The target is a bacterial carboxymuconolactone decarboxylase-like domain-containing protein.

Target sequence: MQRFTEAVEAQGLERSLVELVKIRASQVNGCAYCIDMHVLDAEAYGESHQRMHALAAWRETPFFTARERAALAYAEAATRLDHDEIDATLAVAQDHFTEDELVRLAWVVAMINTWNRVAISARATPGHHTPRARS

Starting antibody Fv, with the heavy chain (HC) and light chain (LC) each numbered sequentially: VH: EVQLQQSGVELVRAGSSVKMSCKASGYDFTKYNMNWVKQRPGQGLEWIGYNNIKKDETTYNEKFKGKTTLTVDKSSNTAYMQLRSLTSEDSAVYFCARGAKSPKINIFLYWGQGTTLTVSS VL: DIQMTQIPSSLSASLGDRVSISCRASQDIRKHLNWYQQKPDGTIKLLIYFAYLLYSGVPSRFSGSGSGTDYSLTISNLEQEDIATYFCQQARSLPLTFGGGTKLEIK

The predicted pose of the binder on its target:
């Protein structure tokens, strides 16, 4: 698992995008533990409060790039596992991401969904995460 | 930047043929379907068909089969549509439109400017 | 073939208004529905794909909704640049088919 996690976090996707995707997937699943963790991590990376607060309504804002919007659309579709929407969102994402980047994005979404399910089932309590840069 | 540059206005006589072009730039021409769409004055849009350039396959709307021939030249990144046995009903604006990378996903992300065809008797 | 019925065929509204355009399919298209804008100069661009997803660069005053056979495009806070003809297109099955279009004019 640790080697696999390291491979998912390897080169190919910018960290800001990865955290936005993780926050959005966690919001869709209602995982408070993961929202707390990834908001704090995104903040430590310098993500703006405006973008993080608007993320739940990202489609209605001008705050995200075409590449970020493509990733967020895919992340929502893949989190709901809506096969038709996955196909449509991947078709648009293919203009913004390389094949390697899309594989990485798919794994990021799968991994956060796994952690959402574990944290929800375990009834994990948010509020204890310290970002590495602050510890 | 993705661009589809279509050939110019065509004025042709009934009974003849015409071949119009759509030159693509800013992306890998061979990885995306190229679609063609007809718009008659005061009417909506009609899908004519597409070339699956990667697989070298062509799919036609049955309504336009026999009337149209859709071809590509990979070396010049250009798609062509030929119309034969022209009648006044063929007078329209014709668009090329690039789809998504997956041939089964039919979203027209980029459009040419259109070629106006006028058929005179 | 899947028939697409688009209503109204023309629409006149004032700047700042909210307008809606209806698109109905003859059978379930499972949100495989795209919206295009054709400007007066004849140029066409994608607005919305998969019924509700805004394409890159499209202002957020555009929104799409619907499922099954019934879909709509809403433009809130109309601006002068929104003068155009709007088309829906089903992408569920071949042949691909379009609605008849809605010509939007500003009073």
């Amino acid at each position: 698992m640790q080697r696999f996690t390291e491979a998912v976090e390897a080169q190919g996707l910018e960290r800001s995008l990865v955290e936005l995707v993780k926050i959005r997937a966690s919001q869709v699943n209602g995982c408070a533990y993961c929202i707390d963790m990834h908001v704090l991590d995104a903040e430590a990376y310098g993500e703006s409060h405006q973008r993080m607060h608007a993320l739940a309504a990202w489609r209605e804002t001008p705050f995200f790039t075409a590449r970020e919007r493509a990733a967020l659309a895919y992340a929502e579709a893949a989190t709901r596992l809506d096969h038709d929407e996955i196909d449509a969102t991947l078709a648009v994402a293919q203009d913004h991401f390389t094949e390697d980047e899309l594989v990485r994005l798919a794994w990021v979404v799968a991994m956060i969904n796994t952690w959402n399910r574990v944290a929800i089932s375990a009834r994990a309590t948010p509020g204890h995460h310290t970002p590495r840069a602050r510890s | 930047e993705v661009q589809l540059q279509q050939s110019g206005v065509e004025l042709v006589r009934a009974g003849s043929s015409v071949k119009m072009s759509c030159k693509a730039s800013g992306y890998d021409f061979t990885k995306y379907n190229m679609n063609w769409v007809k718009q008659r004055p005061g009417q909506g849009l009609e899908w004519i068909g597409y070339n699956n350039i990667k697989k070298d396959e062509t799919t036609y709307n049955e309504k336009f089969k026999g009337k149209t021939t859709l071809t590509v030249d990979k070396s010049s990144n250009t798609a062509y549509m030929q119309l034969r046995s022209l009648t006044s009903e063929d007078s329209a604006v014709y668009f090329c439109a690039r789809g998504a990378k997956s041939p089964k996903i039919n979203i027209f992300l980029y459009w040419g400017q259109g070629t106006t065809l006028t058929v005179s008797s | 073939d899947i028939q697409m019925t688009q209503i109204p065929s023309s629409l006149s509204a004032s700047l700042g208004d909210r307008v809606s355009i209806s698109c109905r399919a003859s059978q379930d298209i499972r949100k495989h529905l795209n919206w295009y804008q054709q400007k007066p100069d004849g140029t066409i661009k994608l607005l919305i794909y998969f019924a509700y997803l805004l394409y890159s660069g499209v202002p957020s005053r555009f929104s799409g909704s619907g499922s099954g056979t019934d879909y709509s495009l809403t433009i809130s806070n109309l601006e002068q640049e929104d003068i155009a003809t709007y088309f829906c297109q089903q992408a569920r099955s071949l042949p691909l088919t379009f609605g008849g279009g809605t010509k939007l004019e500003i009073k």

All structures here are models, and every statement about binding is a prediction drawn from them, not a measurement.

The first mutant, HC K101Q/S102N, gives a predicted gain and becomes the working design. Both swaps lie in CDR-H3. At HC 101, glutamine rests against target Q94 as lysine did, while HC N102 just reaches Q94, which the serine did not steadily touch. Neutral amides may suit this polar neighbor, though neither swap can be credited alone.

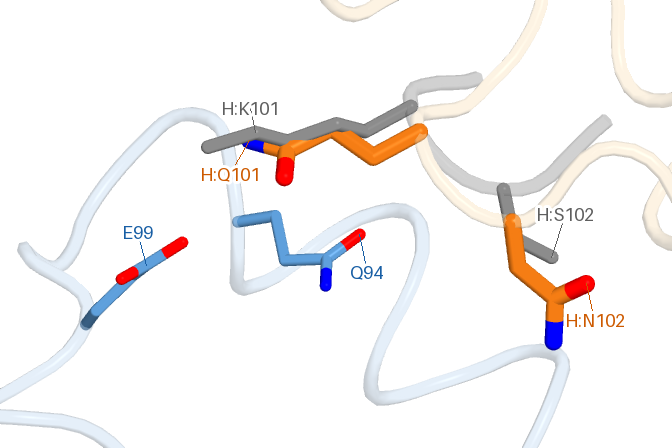
HC K101Q/S102N near target Q94 and E99, with old side chains in gray, new ones in orange and target residues in blue. The close-ups each come from a single predicted structure, whose polar contacts are dashed; only those that persist from model to model count as bonds in the text.

LC R30E/S56R underperforms in silico and is dropped. In CDR-L1, LC R30 forms a salt bridge with target D84, and glutamate replaces that attraction with a like charge nearby. In CDR-L2, LC R56 lies more fully against target A66 and H96 than serine did. Repulsion at D84 plausibly outweighs this added contact.

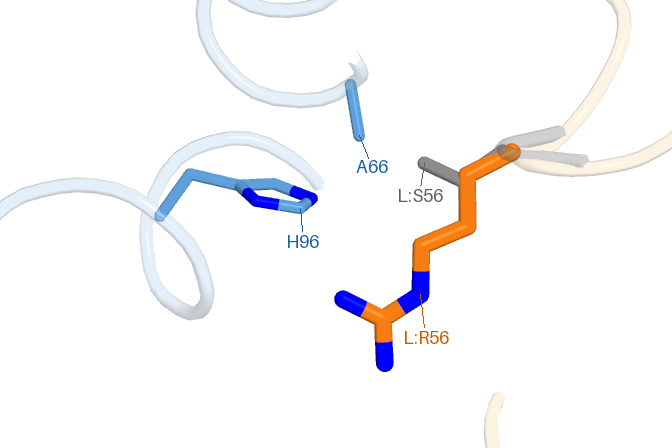
LC S56R with target A66 and H96.

With HC Q101L and LC H32N, the modelled interaction gets weaker, so neither is kept. Leucine still meets target Q94, but offers it no polar group. In CDR-L1, the histidine ring at LC 32 sat against target D84, whereas the smaller asparagine only grazes it. Either change could account for the loss.

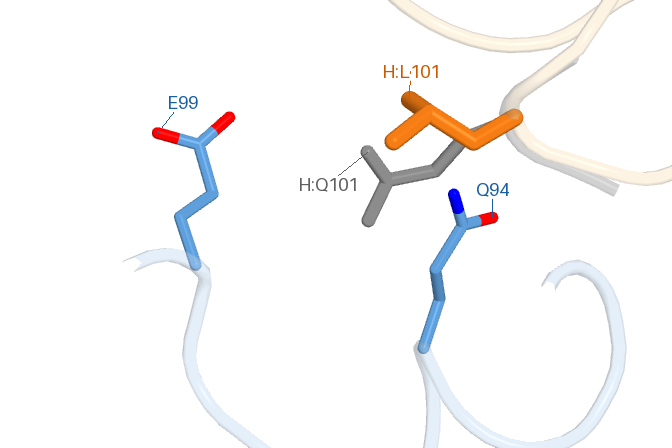
HC Q101L with target Q94 and E99.

HC N102H with LC Y52D brings a large predicted loss and is discarded. The tyrosine, in CDR-L2, lies against target R59 and E85 and hydrogen-bonds to E85. Aspartate keeps only a faint contact with R59, and is both short and wrongly charged for E85. HC H102 loses the light touch on target Q94, and framework residue LC S60 no longer rests on target E60. Removing the tyrosine looks like the costlier swap.

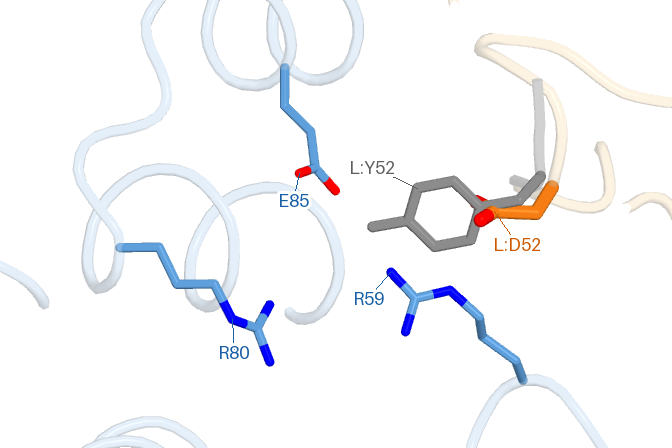
LC Y52D with target R59, R80 and E85.

HC K31R/L109M leaves predicted binding about level, and the working design stands. In CDR-H1, arginine turns a marginal contact with target E99 into a salt bridge. In CDR-H3, methionine settles against target V92, where leucine only brushed V92 and D95. Both look favorable, so the contacts do not explain the flat result.

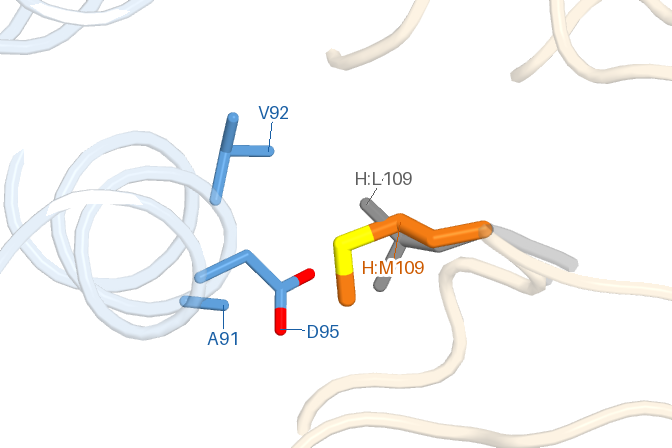
HC L109M with target A91, V92 and D95.

LC R30S/Y55F also performs much like the working design in silico and is not adopted. Serine gives up the salt bridge to target D84, but LC R92 forms one in its place, which may compensate. In CDR-L2, phenylalanine covers target V92 as tyrosine did, suggesting that the hydroxyl is dispensable. HC I107 loses its contact with target A88.

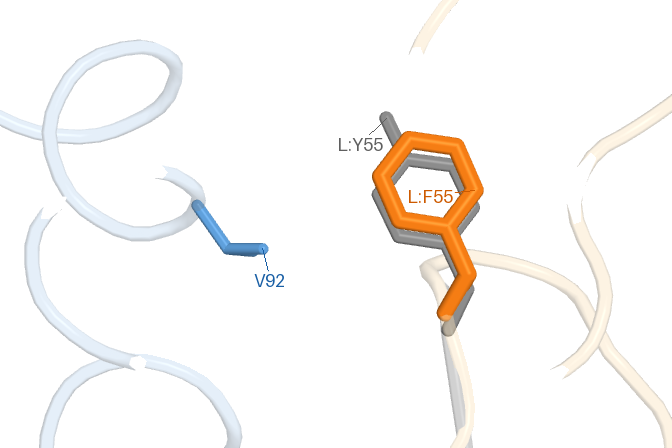
LC Y55F with target V92.

The mutant combining HC I105M and LC Y52R is predicted to bind far more weakly and is set aside. In CDR-H3, methionine keeps isoleucine's contacts with target D87 and A91 and adds A88. LC R52 makes a salt bridge with target E85, but also brings positive charge close to target R59 and R80. Meanwhile HC I107 comes away from target A88, and LC H32 from target D84. A pocket lined with both charges probably penalizes a charged side chain even when it finds a partner.

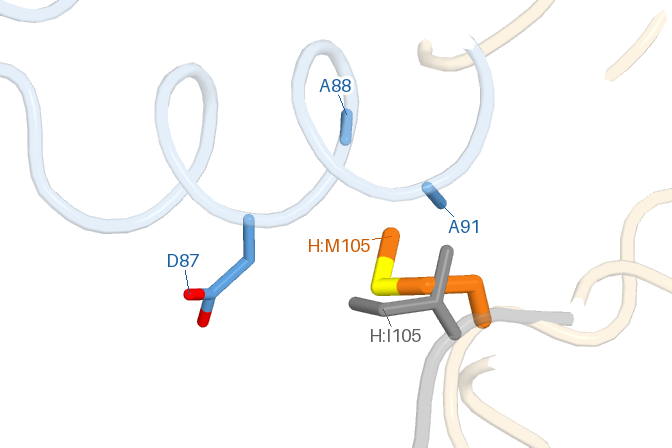
HC I105M with target D87, A88 and A91.

HC A100K together with LC L53D underperforms badly in silico and is not carried forward. The model cannot place this mutant reliably, so only the old contacts offer clues. HC A100, in CDR-H3, sits against target A91, where a long lysine may not fit. LC L53, in CDR-L2, lightly touches target R59, A73, E85 and T89, and aspartate there could be repelled by E85.

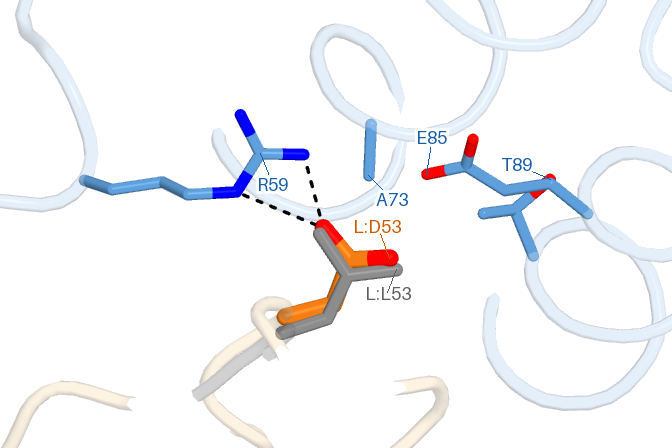
LC L53D with target R59, A73, E85 and T89.

For LC R30Y/Y49D, the modelled interaction gets much weaker, and the mutant is rejected. Its binding geometry is again uncertain. Tyrosine at LC 30 cannot supply the salt bridge to target D84. LC Y49, although a framework residue, covers target A88, T89 and V92, and aspartate would trade that broad ring for a charge on a mostly nonpolar surface, which is likely to be costly.

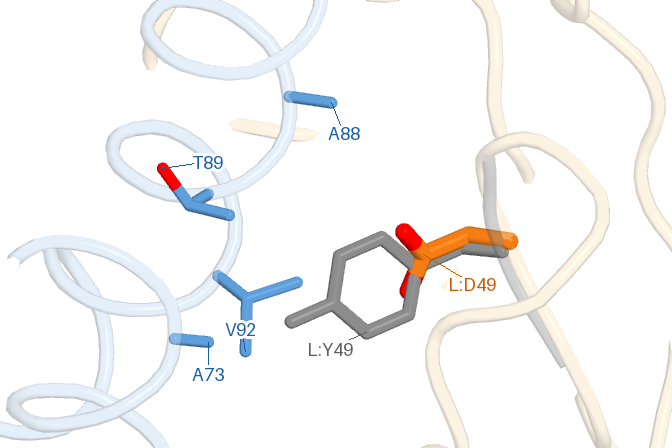
LC Y49D, laid onto the earlier design's pose, with target A73, A88, T89 and V92.

A large predicted loss follows HC Q101H with LC Y52Q, leaving the working design unchanged. Histidine stays against target Q94 and adds a hydrogen bond to it. LC Q52, however, loses target R59 and the hydrogen bond to E85, which it now only skims, and HC I107 leaves target A88. Glutamine is uncharged, so avoiding repulsion seems insufficient at LC 52: the ring's shape and reach probably matter too.

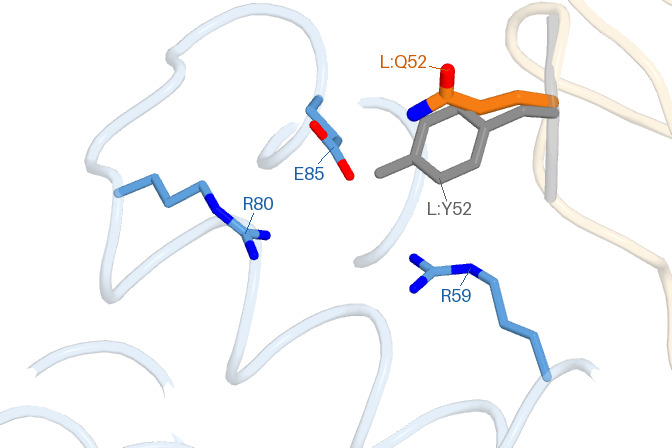
LC Y52Q with target R59, R80 and E85.

HC I105V with LC H32K outperforms the working design in silico and replaces it. Valine, one carbon smaller than isoleucine, preserves the contacts with target D87 and A91. Lysine stays against target D84 and adds a salt bridge that histidine did not make. This fits the loss seen when asparagine weakened the same contact, and suggests that D84 welcomes more positive charge, though valine may also contribute.

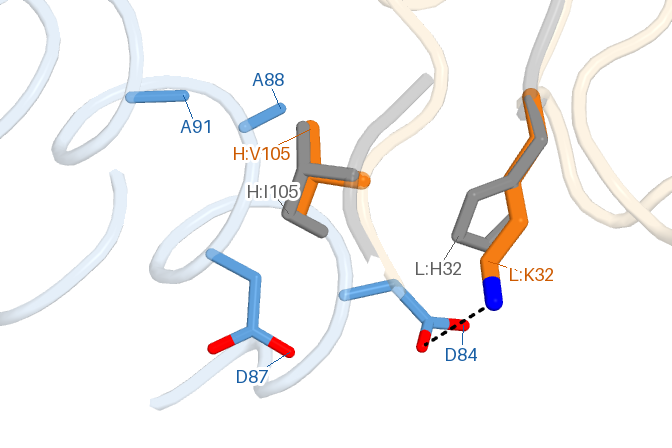
HC I105V and LC H32K with target D84, D87, A88 and A91.

Pairing HC V105I with LC Y52K makes the modelled interaction weaker, and both swaps are dropped. The restored isoleucine touches target D87 and A91 just as valine does. Lysine forms a salt bridge with target E85, but forfeits the tyrosine's contact with R59 and its hydrogen bonds, which in this comparison reach both R80 and E85. HC I107 also loses target A88, and LC Y49 loses target T89. An ion pair again appears to be a poor substitute for the tyrosine.

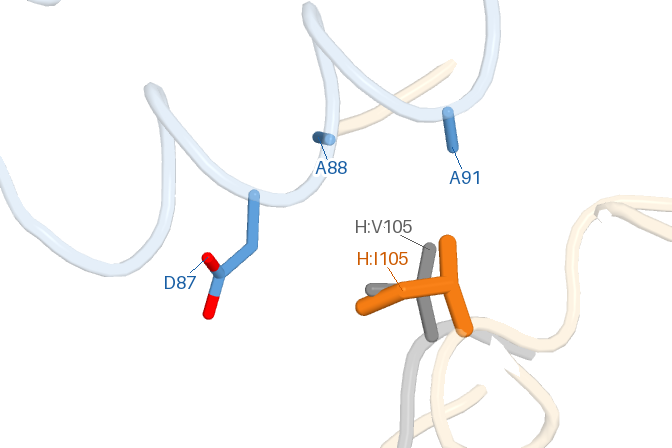
HC V105I with target D87, A88 and A91.

LC R30S/L53N is predicted to bind much more weakly and is discarded. Serine retains only a trace of contact with target D84, while asparagine exchanges leucine's light contacts for a hydrogen bond to target E85. Other contacts disappear: HC V105 with target A91, LC F50 with target E85 and LC Y52 with target R59. Since LC R30S was tolerated earlier, suspicion falls on LC L53N, whose leucine may help seat the neighboring rings. This time, however, no replacement salt bridge to D84 appears.

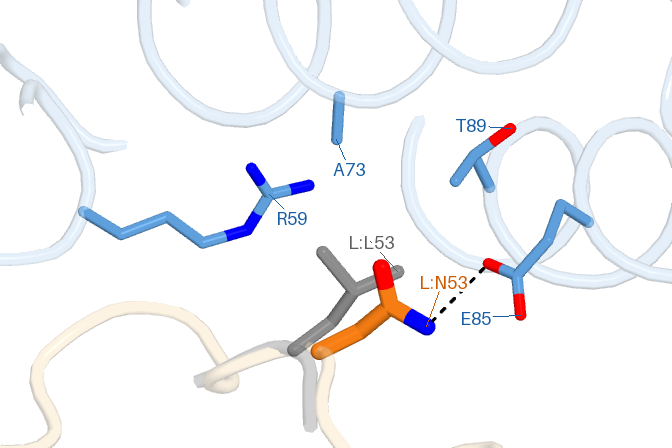
LC L53N with target R59, A73, E85 and T89.

HC N33I with LC Y55F yields a predicted gain and becomes the working design. HC 33, in CDR-H1, has no steady target contact before or after. Phenylalanine again keeps the contact with target V92, and HC I107 slips off target A88, so that contact seems inessential. Nothing here explains the gain. Isoleucine might steady the HC loops, but that is conjecture, and LC Y55F was previously tested only with a different partner swap.

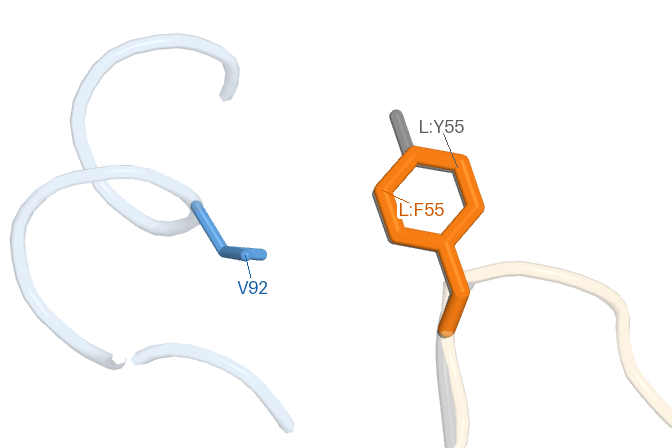
LC Y55F with target V92.

HC Q101K with LC R30K makes no appreciable predicted difference and is not kept. The restored HC lysine contacts target Q94 and now forms a salt bridge with target E99, and HC I107 regains target A88. At LC 30, lysine loses arginine's salt bridge and only brushes target D84. These changes may cancel, and they show that swaps which preserve charge need not preserve contacts.

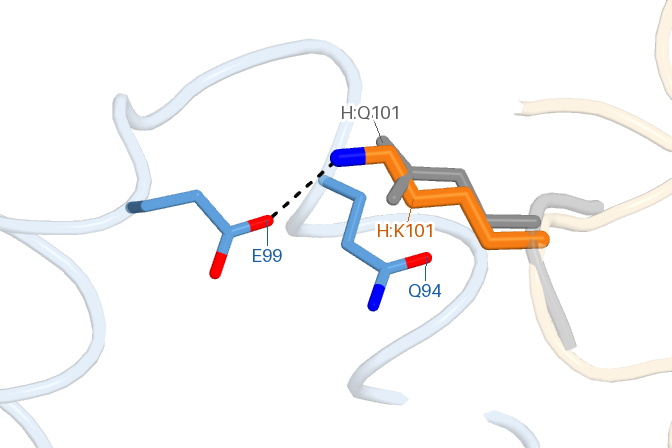
HC Q101K with target Q94 and E99.

HC V105W with LC Y52W underperforms by a wide margin in silico and is rejected. HC W105 touches target A88 as well as D87 and A91, and LC W52 retains the contacts with target R59 and E85, including the hydrogen bond to E85. The contacts alone do not account for the loss. The extra bulk may strain the fit at either site.

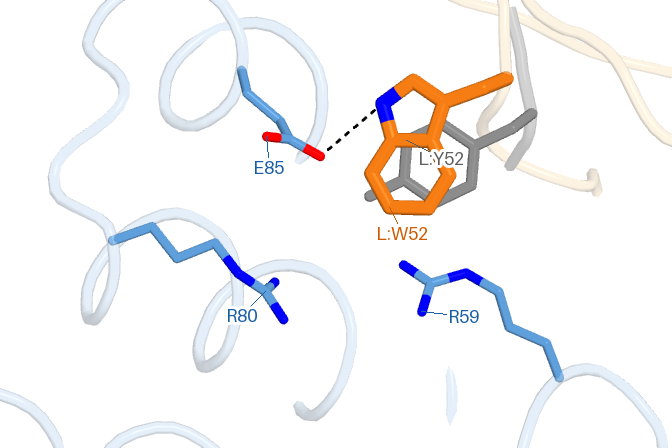
LC Y52W with target R59, R80 and E85.

The best design overall carries HC N33I/K101Q/S102N/I105V and LC H32K/Y55F. It is predicted to bind far more tightly than the start, with a confidently modelled interface.

Final sequence: VH: EVQLQQSGVELVRAGSSVKMSCKASGYDFTKYIMNWVKQRPGQGLEWIGYNNIKKDETTYNEKFKGKTTLTVDKSSNTAYMQLRSLTSEDSAVYFCARGAQNPKVNIFLYWGQGTTLTVSS VL: DIQMTQIPSSLSASLGDRVSISCRASQDIRKKLNWYQQKPDGTIKLLIYFAYLLFSGVPSRFSGSGSGTDYSLTISNLEQEDIATYFCQQARSLPLTFGGGTKLEIK

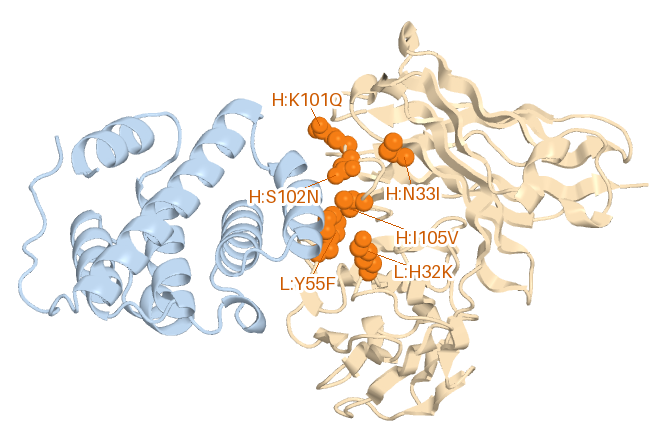
The whole final complex, with the target in pale blue, the binder in pale orange and side chains that differ from the start as orange spheres.

The predictions favor a binder that meets this largely helical surface with positive charges at its exposed acids and aromatic rings between them. LC R30 and K32 pair with target D84, HC R98 with target D95, and HC K31 with target E99. HC Y32 adds hydrogen bonds to target D95 and the Q94 backbone, while LC S56 and S60 bond to target H96 and the E60 backbone, respectively.

LC Y49, F50 and F55 cover the mostly nonpolar stretch of target A88, T89 and V92. At LC 52, facing target R59, R80 and E85, tyrosine is the favored choice: every mutant replacing it loses in silico, though each carries a second swap. The models also favor compact nonpolar residues at HC 100 and 105 near target A91, leucine at LC 53, and a polar side chain at HC 101 beside target Q94.

They argue against acids at LC 30, 49 and 53, either charge at LC 52, and extra bulk at HC 100 or 105. A new salt bridge or hydrogen bond is unlikely to improve predicted binding if it costs the fit of the LC aromatic rings.